# Shaping a minibinder for a Clostridium maturase domain

A phenylalanine near the beginning of the target chain offers an aromatic ring at a site otherwise rich in arginine and lysine. The target is a group II intron maturase-specific domain-containing protein from Clostridium, possibly a single domain of it, and the binder is a mostly helical chain of 79 residues. All structures and outcomes here are predictions, with no binding measurements behind them.

Target sequence: MFGKAYSSISKQSLKIHKEKLRDILNRSKPIPLEQRINKLNQINTGWVNYYGVSKCKGILGQLDIWIRRRLRMCIWKQWKKVKTRYRNLKKLGLTHYQSIKFANTRKGYWRIANSAALNTTLTNQFFADLGLKSLTASLY

Starting binder: MRELTYEEHEEAYDLIDDYLMGLIDDKEIVRKFKSFSKEHQFFVVSLLHVLIEENKKSDSEISKEKIKIYKELLEMFAQ

Computed backbone of the complex, before any changes:
């Protein structure tokens, strides 16, 4: 499922593609989330169709995870303020206590809580509802 | 112990992801890890332990393979 390396063409294609995705996923750029998702769908669909990477389920799954992790960081930076983070976490289903705790996380807690807190609120379904297409679903 | 930047957190995740995707090999991941500060190295090791525990929640073959790889990385980094 995971390979150490593919052919030199496949490894190079993956490297180039990931760099294109990094540009779209740069949290310092003021790109609206909807626009990021639309561009990601365009770039990913073109890459899968052009390079024929359909046999790489493990790699495509890891790219899906990597993309969503980066999107969560973009969203977290966009929320910026403690009050905004609290409000959005609560809307996404966390309790009052959890929302206060994670919105006020110090840097140590922020690293771990942000990963766990954002995975349980900004879920795969959350992104799917916004139109993000999964690379693994594109295998067919 | 100093706090890590967001960039250092992202580098830790990217290091592991690049290895899983085959973009870097055993020698390169160890070299990059050893070049990190002790605080950064500690975070990478802590992250690997968290990732192992998260993948234990699933019986999928993909999750089992990830756990094996993460444990191998912990061994490689301890040398």
């Amino acid at each position: 499922m995971f390979g150490k390396a593919y052919s030199s063409i496949s490894k190079q294609s993956l490297k180039i593609h990931k760099e294109k995705l990094r540009d779209i996923l740069n949290r310092s750029k003021p790109i609206p989330l909807e626009q990021r998702i639309n561009k990601l769908n365009q770039i990913n669909t073109g890459w899968v169709n052009y390079y024929g990477v359909s046999k790489c389920k493990g790699i495509l799954g890891q790219l899906d995870i990597w993309i969503r992790r980066r999107l969560r960081m973009c969203i977290w930076k966009q929320w910026k303020k403690v009050k905004t983070r609290y409000r959005n976490l609560k809307k996404l289903g966390l309790t009052h206590y959890q929302s206060i705790k994670f919105a006020n996380t110090r840097k140590g807690y922020w690293r771990i809580a942000n990963s766990a807190a954002l995975n349980t609120t900004l879920t795969n379904q959350f992104f799917a509802d916004l139109g993000l297409k999964s690379l693994t679903a594109s295998l067919y | 112990m100093r706090e890590l930047t967001y960039e250092e957190h992202e580098e830790a995740y990217d290091l592991i992801d690049d290895y899983l995707m085959g973009l870097i090999d055993d020698k390169e991941i160890v070299r990059k890890f050893k070049s990190f500060s002790k605080e950064h190295q500690f975070f990478v090791v802590s992250l690997l332990h968290v990732l192992i525990e998260e993948n234990k929640k699933s019986d999928s073959e993909i999750s089992k393979e990830k756990i094996k790889i993460y444990k191998e990385l912990l061994e490689m980094f301890a040398q």

Each step makes one or more substitutions in the template, meaning the best design so far.

## 1. Binder position 21

The binder takes glutamine in place of Met21, which rests against target Lys18, Ile59, Gln62 and Leu63. With glutamine present, the target is predicted to be engaged less well than by the template, which stays. No reliable binding arrangement emerges, possibly because a polar amide suits this largely hydrophobic patch poorly.

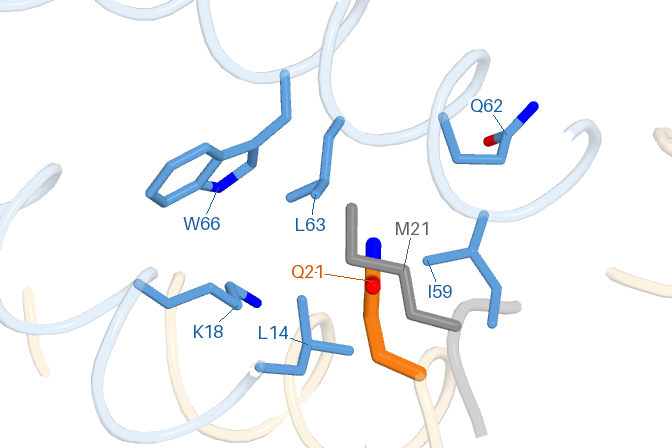
Glutamine (orange) in place of binder Met21 (gray), with target residues including Lys18, Ile59, Gln62 and Leu63 in blue. Only one of the repeated predictions is pictured each time, with dashes for its possible hydrogen bonds; some don't hold up in repeat predictions, and the text doesn't count them.

## 2. Binder positions 14 and 43

This step puts tyrosine in place of Asp14 and tryptophan in place of Phe43. The aspartate forms salt bridges with target Arg22 and Arg70 and a hydrogen bond to Trp66; the phenylalanine grazes target Arg111. The pair is flagged as probably far looser than the template. Its placement is uncertain; lost charge pairing is a plausible cause, but neither substitution is tested alone.

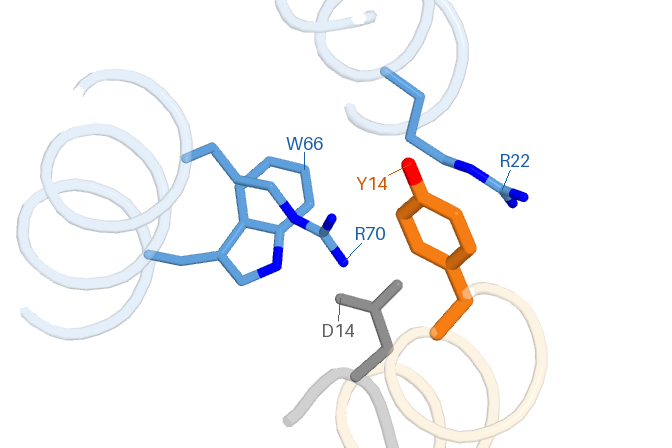
Tyrosine in place of binder Asp14, with target Arg22, Trp66 and Arg70.

## 3. Binder positions 9 and 13

Tyrosine goes in place of His9, which touches target Arg111, and histidine in place of Tyr13, which touches target Arg69. For this pair, the predicted binding verdict is favorable, and it becomes the template. Tyr9 keeps the Arg111 contact and lies against target Gly108, hydrogen bonding to its backbone. His13 still meets Arg69, while binder Glu61 eases off target Met1. The new hydrogen bond may help, though the credit cannot be divided.

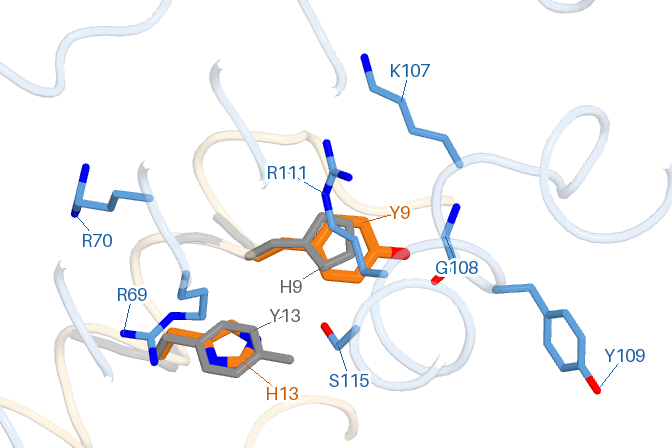
Tyrosine in place of binder His9 and histidine in place of Tyr13, with target Arg69, Gly108 and Arg111.

## 4. Binder position 9

Next comes arginine in place of Tyr9, the ring beside target Gly108 and Arg111. With arginine there, modelled engagement is far worse than the template's, so tyrosine stays. No dependable complex results, perhaps because a positive side chain is unwelcome beside Arg111, where histidine and tyrosine both fit.

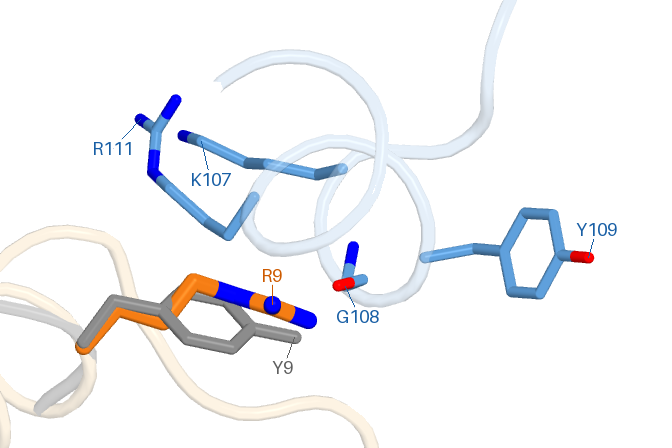
Arginine in place of binder Tyr9, overlaid on the earlier complex near target Gly108 and Arg111.

## 5. Binder position 2

The substitution is glutamine in place of Arg2, a loop residue with no lasting target contact. It is flagged as probably far tighter in the prediction and becomes the template.

Gln2 touches target Ile112, and the adjoining binder strand gains contacts: Glu3 forms a salt bridge with target Arg106, Leu4 a backbone hydrogen bond with target Trp110, and Thr5 leans on target Tyr109. Binder Tyr9 leaves target Arg111. Removing a positive charge plausibly lets the strand settle against this basic region.

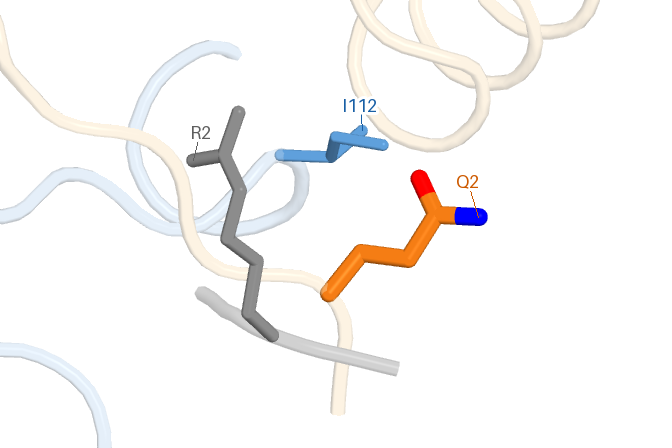
Glutamine in place of binder Arg2 near target Ile112, with the old binder overlaid on the new complex.

## 6. Binder position 10

Glutamine goes in place of Glu10, which forms salt bridges with target Arg27 and Arg70. Here the computed binding verdict is strongly unfavorable, and the template stands. The binder has no well-defined position. Glutamine keeps nearly the same shape, so losing the charge without adding packing surface is the likely cost.

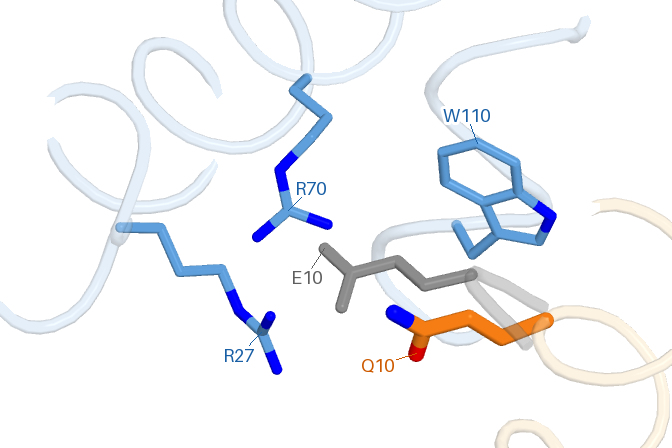
Glutamine in place of binder Glu10, with target Arg27, Arg70 and Trp110.

## 7. Binder position 65

The binder takes aspartate in place of Glu65, which touches target Met1 and Phe2 and hydrogen bonds to their backbone. With aspartate present, the target is predicted to be engaged about as well as by the template, which is kept. The hydrogen bonds and Phe2 contact survive, although packing against Met1 goes and binder Gln2 leaves target Ile112. Either acid apparently reaches the backbone.

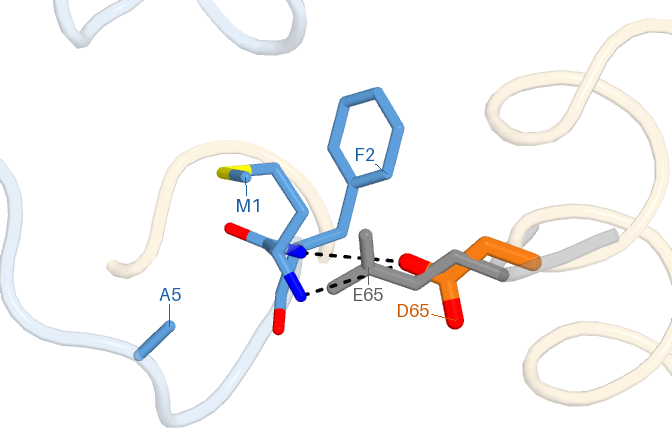
Aspartate in place of binder Glu65, with target Met1, Phe2 and Ala5.

## 8. Binder position 61

This step puts phenylalanine in place of Glu61, which only brushes target Met1. The prediction flags it as probably looser than the template, and it is dropped. The ring finds no consistent partner on the target, and the contacts do not explain the decline.

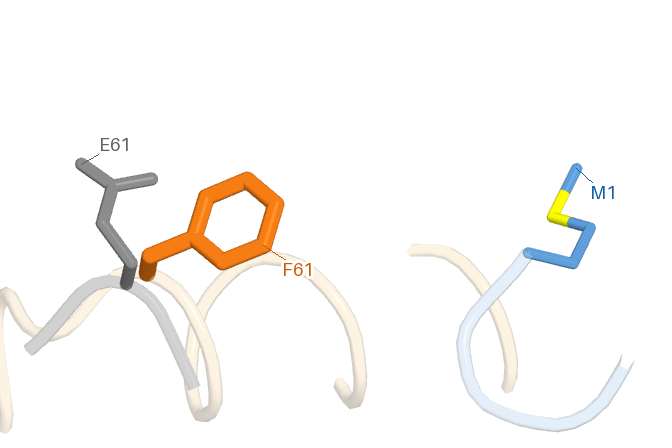
Phenylalanine in place of binder Glu61, with target Met1.

## 9. Binder positions 6 and 10

Lysine in place of Tyr6 accompanies aspartate in place of Glu10. The tyrosine nestles among target Arg27, Met73, Gly108, Tyr109 and Trp110, with a backbone hydrogen bond to Gly108; the glutamate pairs with target Arg27 and Arg70. The predicted verdict on binding is strongly unfavorable, and neither is kept. The complex is unresolved. A lost ring, an added positive charge and a shorter acid could each contribute.

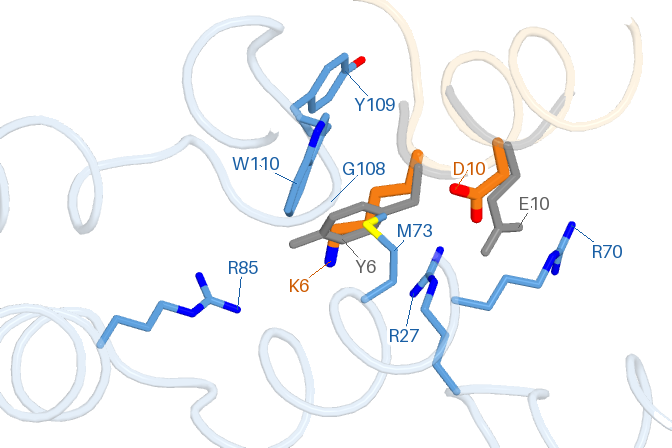
Lysine in place of binder Tyr6 and aspartate in place of Glu10, overlaid on the earlier complex near target Arg27, Arg70 and Trp110.

## 10. Binder positions 43 and 65

Arginine goes in place of Phe43, now against target Ile112, and aspartate in place of Glu65, beside target Met1 and Phe2. With both present, expected engagement is far worse, so the template stays. No trustworthy arrangement appears. Since Asp65 alone is neutral, suspicion falls on Arg43, which trades a hydrophobic contact for positive charge.

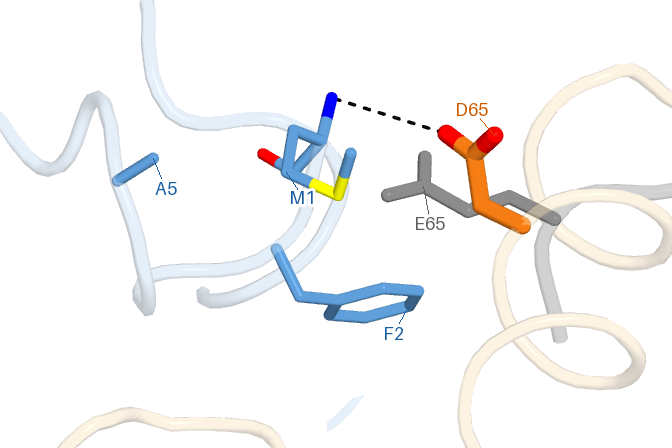
Aspartate in place of binder Glu65, near target Met1, Phe2 and Ala5.

## 11. Binder position 66

The substitution is tyrosine in place of Lys66, which lies along target Phe2 and hydrogen bonds to target Gln62. It is flagged as probably far looser in the model and is set aside. The binder cannot be placed with confidence. A rigid ring may be unable to copy lysine's combination of a flexible stem and a hydrogen-bonding tip.

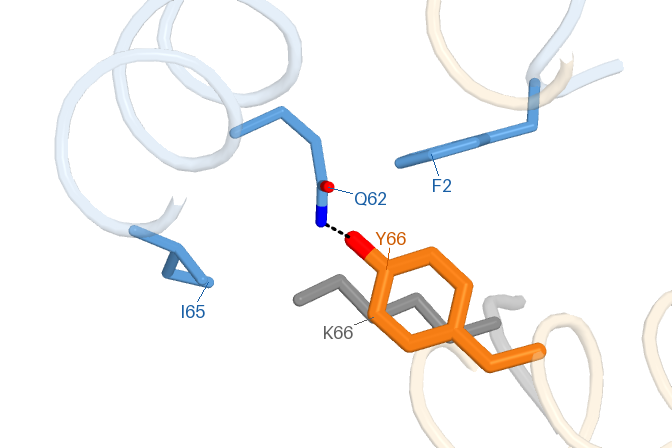
Tyrosine in place of binder Lys66, with target Phe2, Gln62 and Ile65.

## 12. Binder position 13

Glutamine goes in place of His13, which rests on target Arg69 and hydrogen bonds to it. The computed binding verdict is strongly unfavorable, and histidine stays. Gln13 touches target Arg69 and Trp110 without that bond. Binder Phe43 and Leu47 also reach Trp110, and binder Tyr9 bonds to target Arg111, but the contacts that binder Gln2, Glu3 and Leu4 gain in step 5 disappear. A ring against Arg69, whether histidine or tyrosine, may seat the helix better.

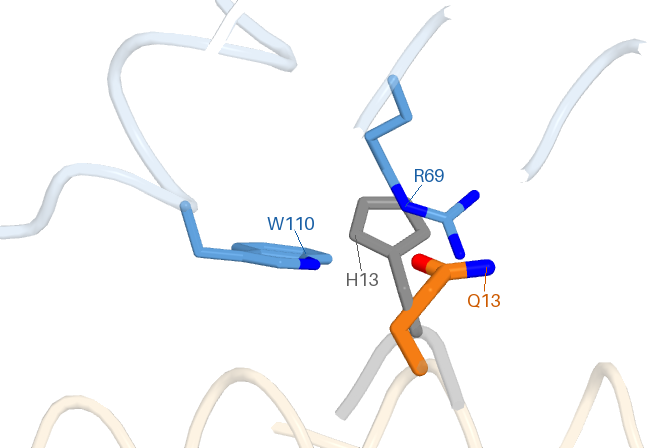
Glutamine in place of binder His13, with target Arg69 and Trp110.

## 13. Binder position 69

The binder takes phenylalanine in place of Ile69, a neighbor of target Phe2. With this ring, the target is predicted to be engaged far less well, and the template is unchanged. Phe69 still meets Phe2, and binder Glu3 and Tyr9 pick up target Gly108 and Arg111, respectively. However, the N-terminal links to target Ile112, Arg106 and Trp110 are lost, suggesting that extra bulk shifts the whole binder.

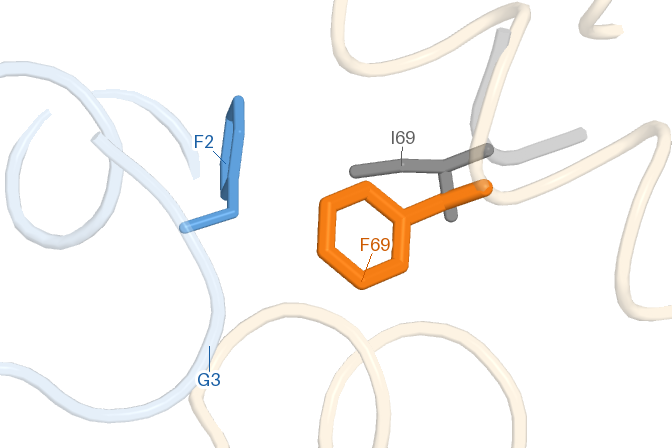
Phenylalanine in place of binder Ile69, with target Phe2 and Gly3.

## 14. Binder position 66

This step puts phenylalanine in place of Lys66, the partner of target Phe2 and Gln62. The prediction flags it as probably far looser than the template, so lysine remains. As with tyrosine, no convincing complex forms, supporting the inference that this spot suits a slender hydrogen bond donor.

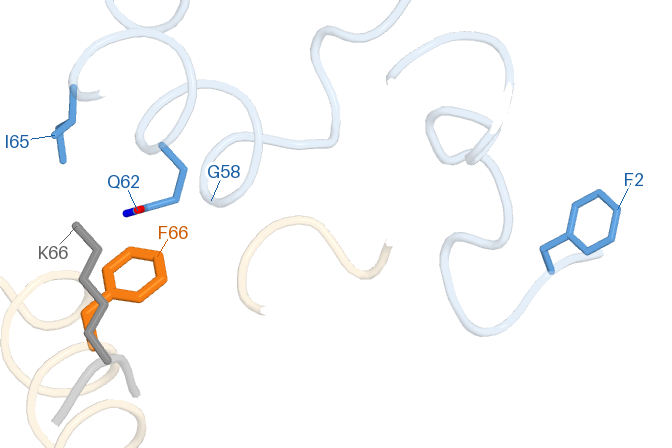
Phenylalanine in place of binder Lys66, with target Phe2, Gly58 and Gln62.

## 15. Binder positions 10 and 23

Aspartate goes in place of Glu10, which bridges target Arg27 and Arg70, and glutamine in place of Leu23, a loop residue against target Leu14 and Lys15. For the pair, the modelled binding verdict is strongly unfavorable, and both are dropped. The new contacts are uncertain. Shorter reach, lost hydrophobic contact or both may be responsible.

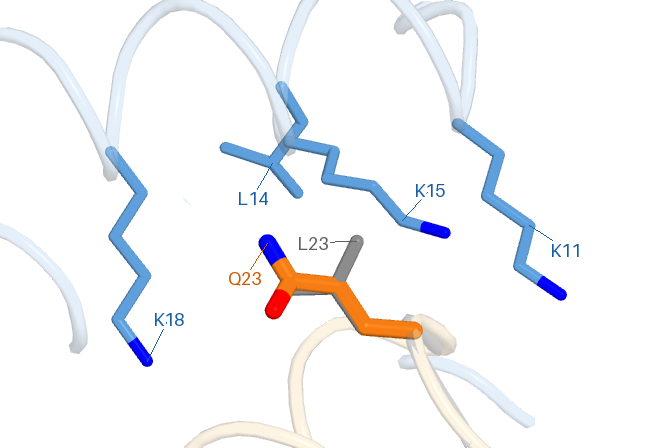
Glutamine in place of binder Leu23, overlaid on the earlier complex near target Leu14 and Lys15.

## 16. Binder positions 4 and 20

Arginine in place of Leu4 comes with lysine in place of Leu20. Their backbones hydrogen bond to target Trp110 and Gly3, respectively, and Leu20 also touches target Phe2 and Gln62. With both substitutions, predicted engagement is far worse, and the template holds. No clear binding mode remains. Adding positive charge against a basic surface is a likely cause, though the individual effects are unknown.

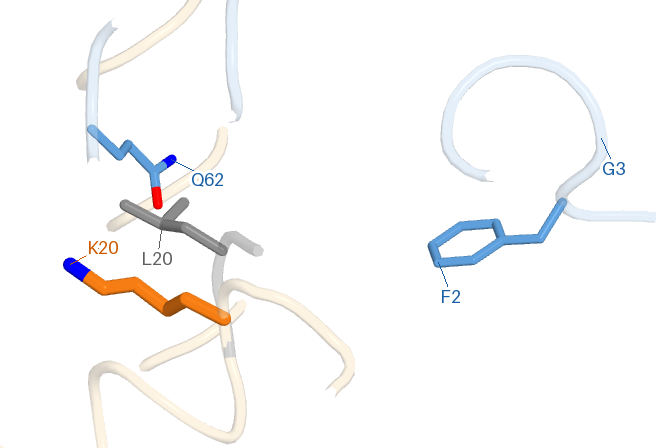
Lysine in place of binder Leu20, with target Phe2, Gly3 and Gln62.

## 17. Binder position 62

Tryptophan goes in place of Ile62, which fits against target Met1, Phe2 and Lys57. It is flagged as probably far looser in the model and is discarded. Trp62 only skims target Gly58 and Gln62. Binder Tyr9 and Phe43 gain target Arg111, but the N-terminal links to target Ile112, Arg106 and Trp110 break. The indole seems too large for isoleucine's space.

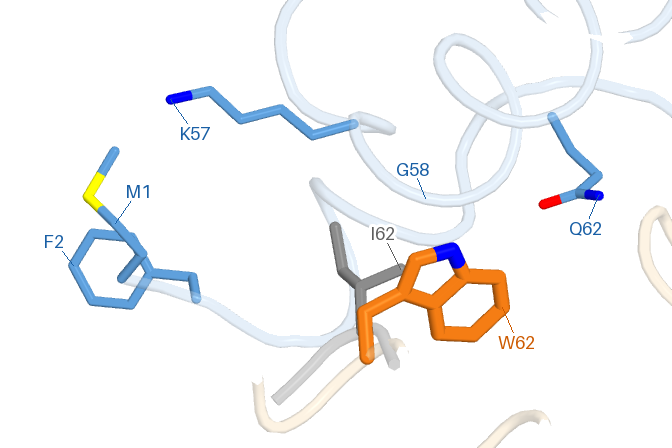
Tryptophan in place of binder Ile62, with target Met1, Phe2, Lys57, Gly58 and Gln62.

## 18. Binder positions 3 and 10

The binder takes methionine in place of Glu3 and tryptophan in place of Glu10. Glu3 pairs with target Arg106 and touches Tyr109 and Arg111; binder Glu10 pairs with target Arg27 and Arg70. The predicted binding verdict is unfavorable, and neither is adopted.

Met3 keeps the same neighbors, and Trp10 lies against target Arg69, Arg70 and Met73, but the salt bridges are gone. Binder Gln2 and Tyr6 also lose target Ile112 and Tyr109, respectively. Added packing may partly offset the missing charges, which would explain a milder decline than with Gln10.

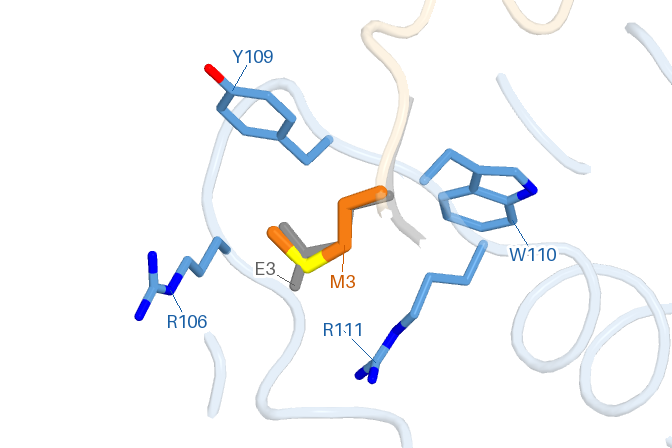
Methionine in place of binder Glu3, with target Arg106, Tyr109 and Arg111.

## 19. Binder position 62

The substitution is asparagine in place of Ile62, the neighbor of target Met1, Phe2 and Lys57. With asparagine there, the target is expected to be engaged far less well than by the template, which stays. Asn62 retains only Phe2. Binder Tyr6 and Tyr9 gain target Arg111, while the N-terminal links to target Ile112, Arg106 and Trp110 vanish. Together with tryptophan, this suggests a need for a medium-sized hydrophobic residue.

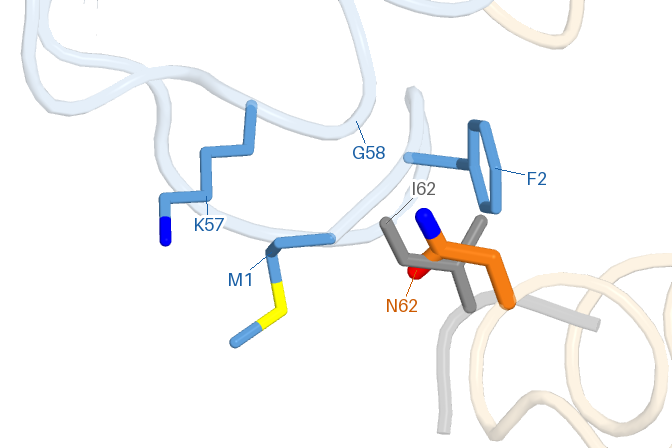
Asparagine in place of binder Ile62, with target Met1, Phe2 and Lys57.

## What the predictions favor

The best design is the template from step 5, predicted to bind far better than the start and with a confidently modelled interface. It carries glutamine in place of Arg2, tyrosine in place of His9 and histidine in place of Tyr13.

Final binder: MQELTYEEYEEAHDLIDDYLMGLIDDKEIVRKFKSFSKEHQFFVVSLLHVLIEENKKSDSEISKEKIKIYKELLEMFAQ

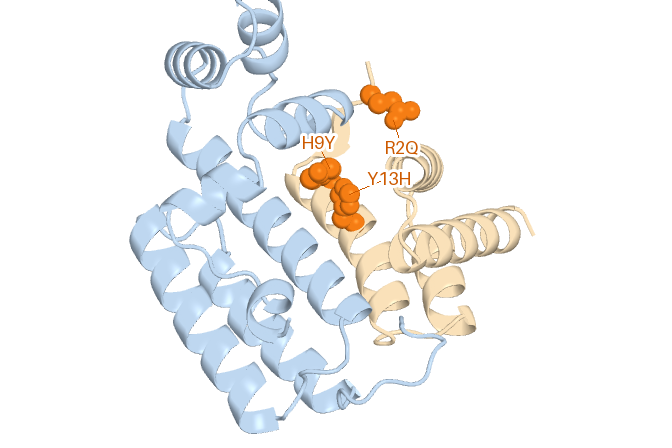
The final complex, with the target pale blue, the binder pale orange and side chains that differ from the start as orange spheres.

The predictions favor an acidic binder helix facing the target's basic residues. Binder Glu10 has the most direct support, and Glu7, Asp14, Asp17 and Asp18 also form salt bridges. Rings suit binder positions 6, 9 and 13; in the final complex, Tyr9 lies against target Arg69, Met73 and Trp110 and hydrogen bonds to Ser115. Neutral glutamine at binder position 2 appears to let the adjoining strand pair with target Trp110.

Around target Phe2, the favored binder residues are aliphatic at 20, 62 and 69, lysine at 66 and either acid at 65. Binder Met21 and Leu23 supply hydrophobic cover near target Leu14. The predictions argue against new positive charges facing the target, polar substitutions at these hydrophobic contacts, and aromatic rings at binder positions 62, 66 and 69.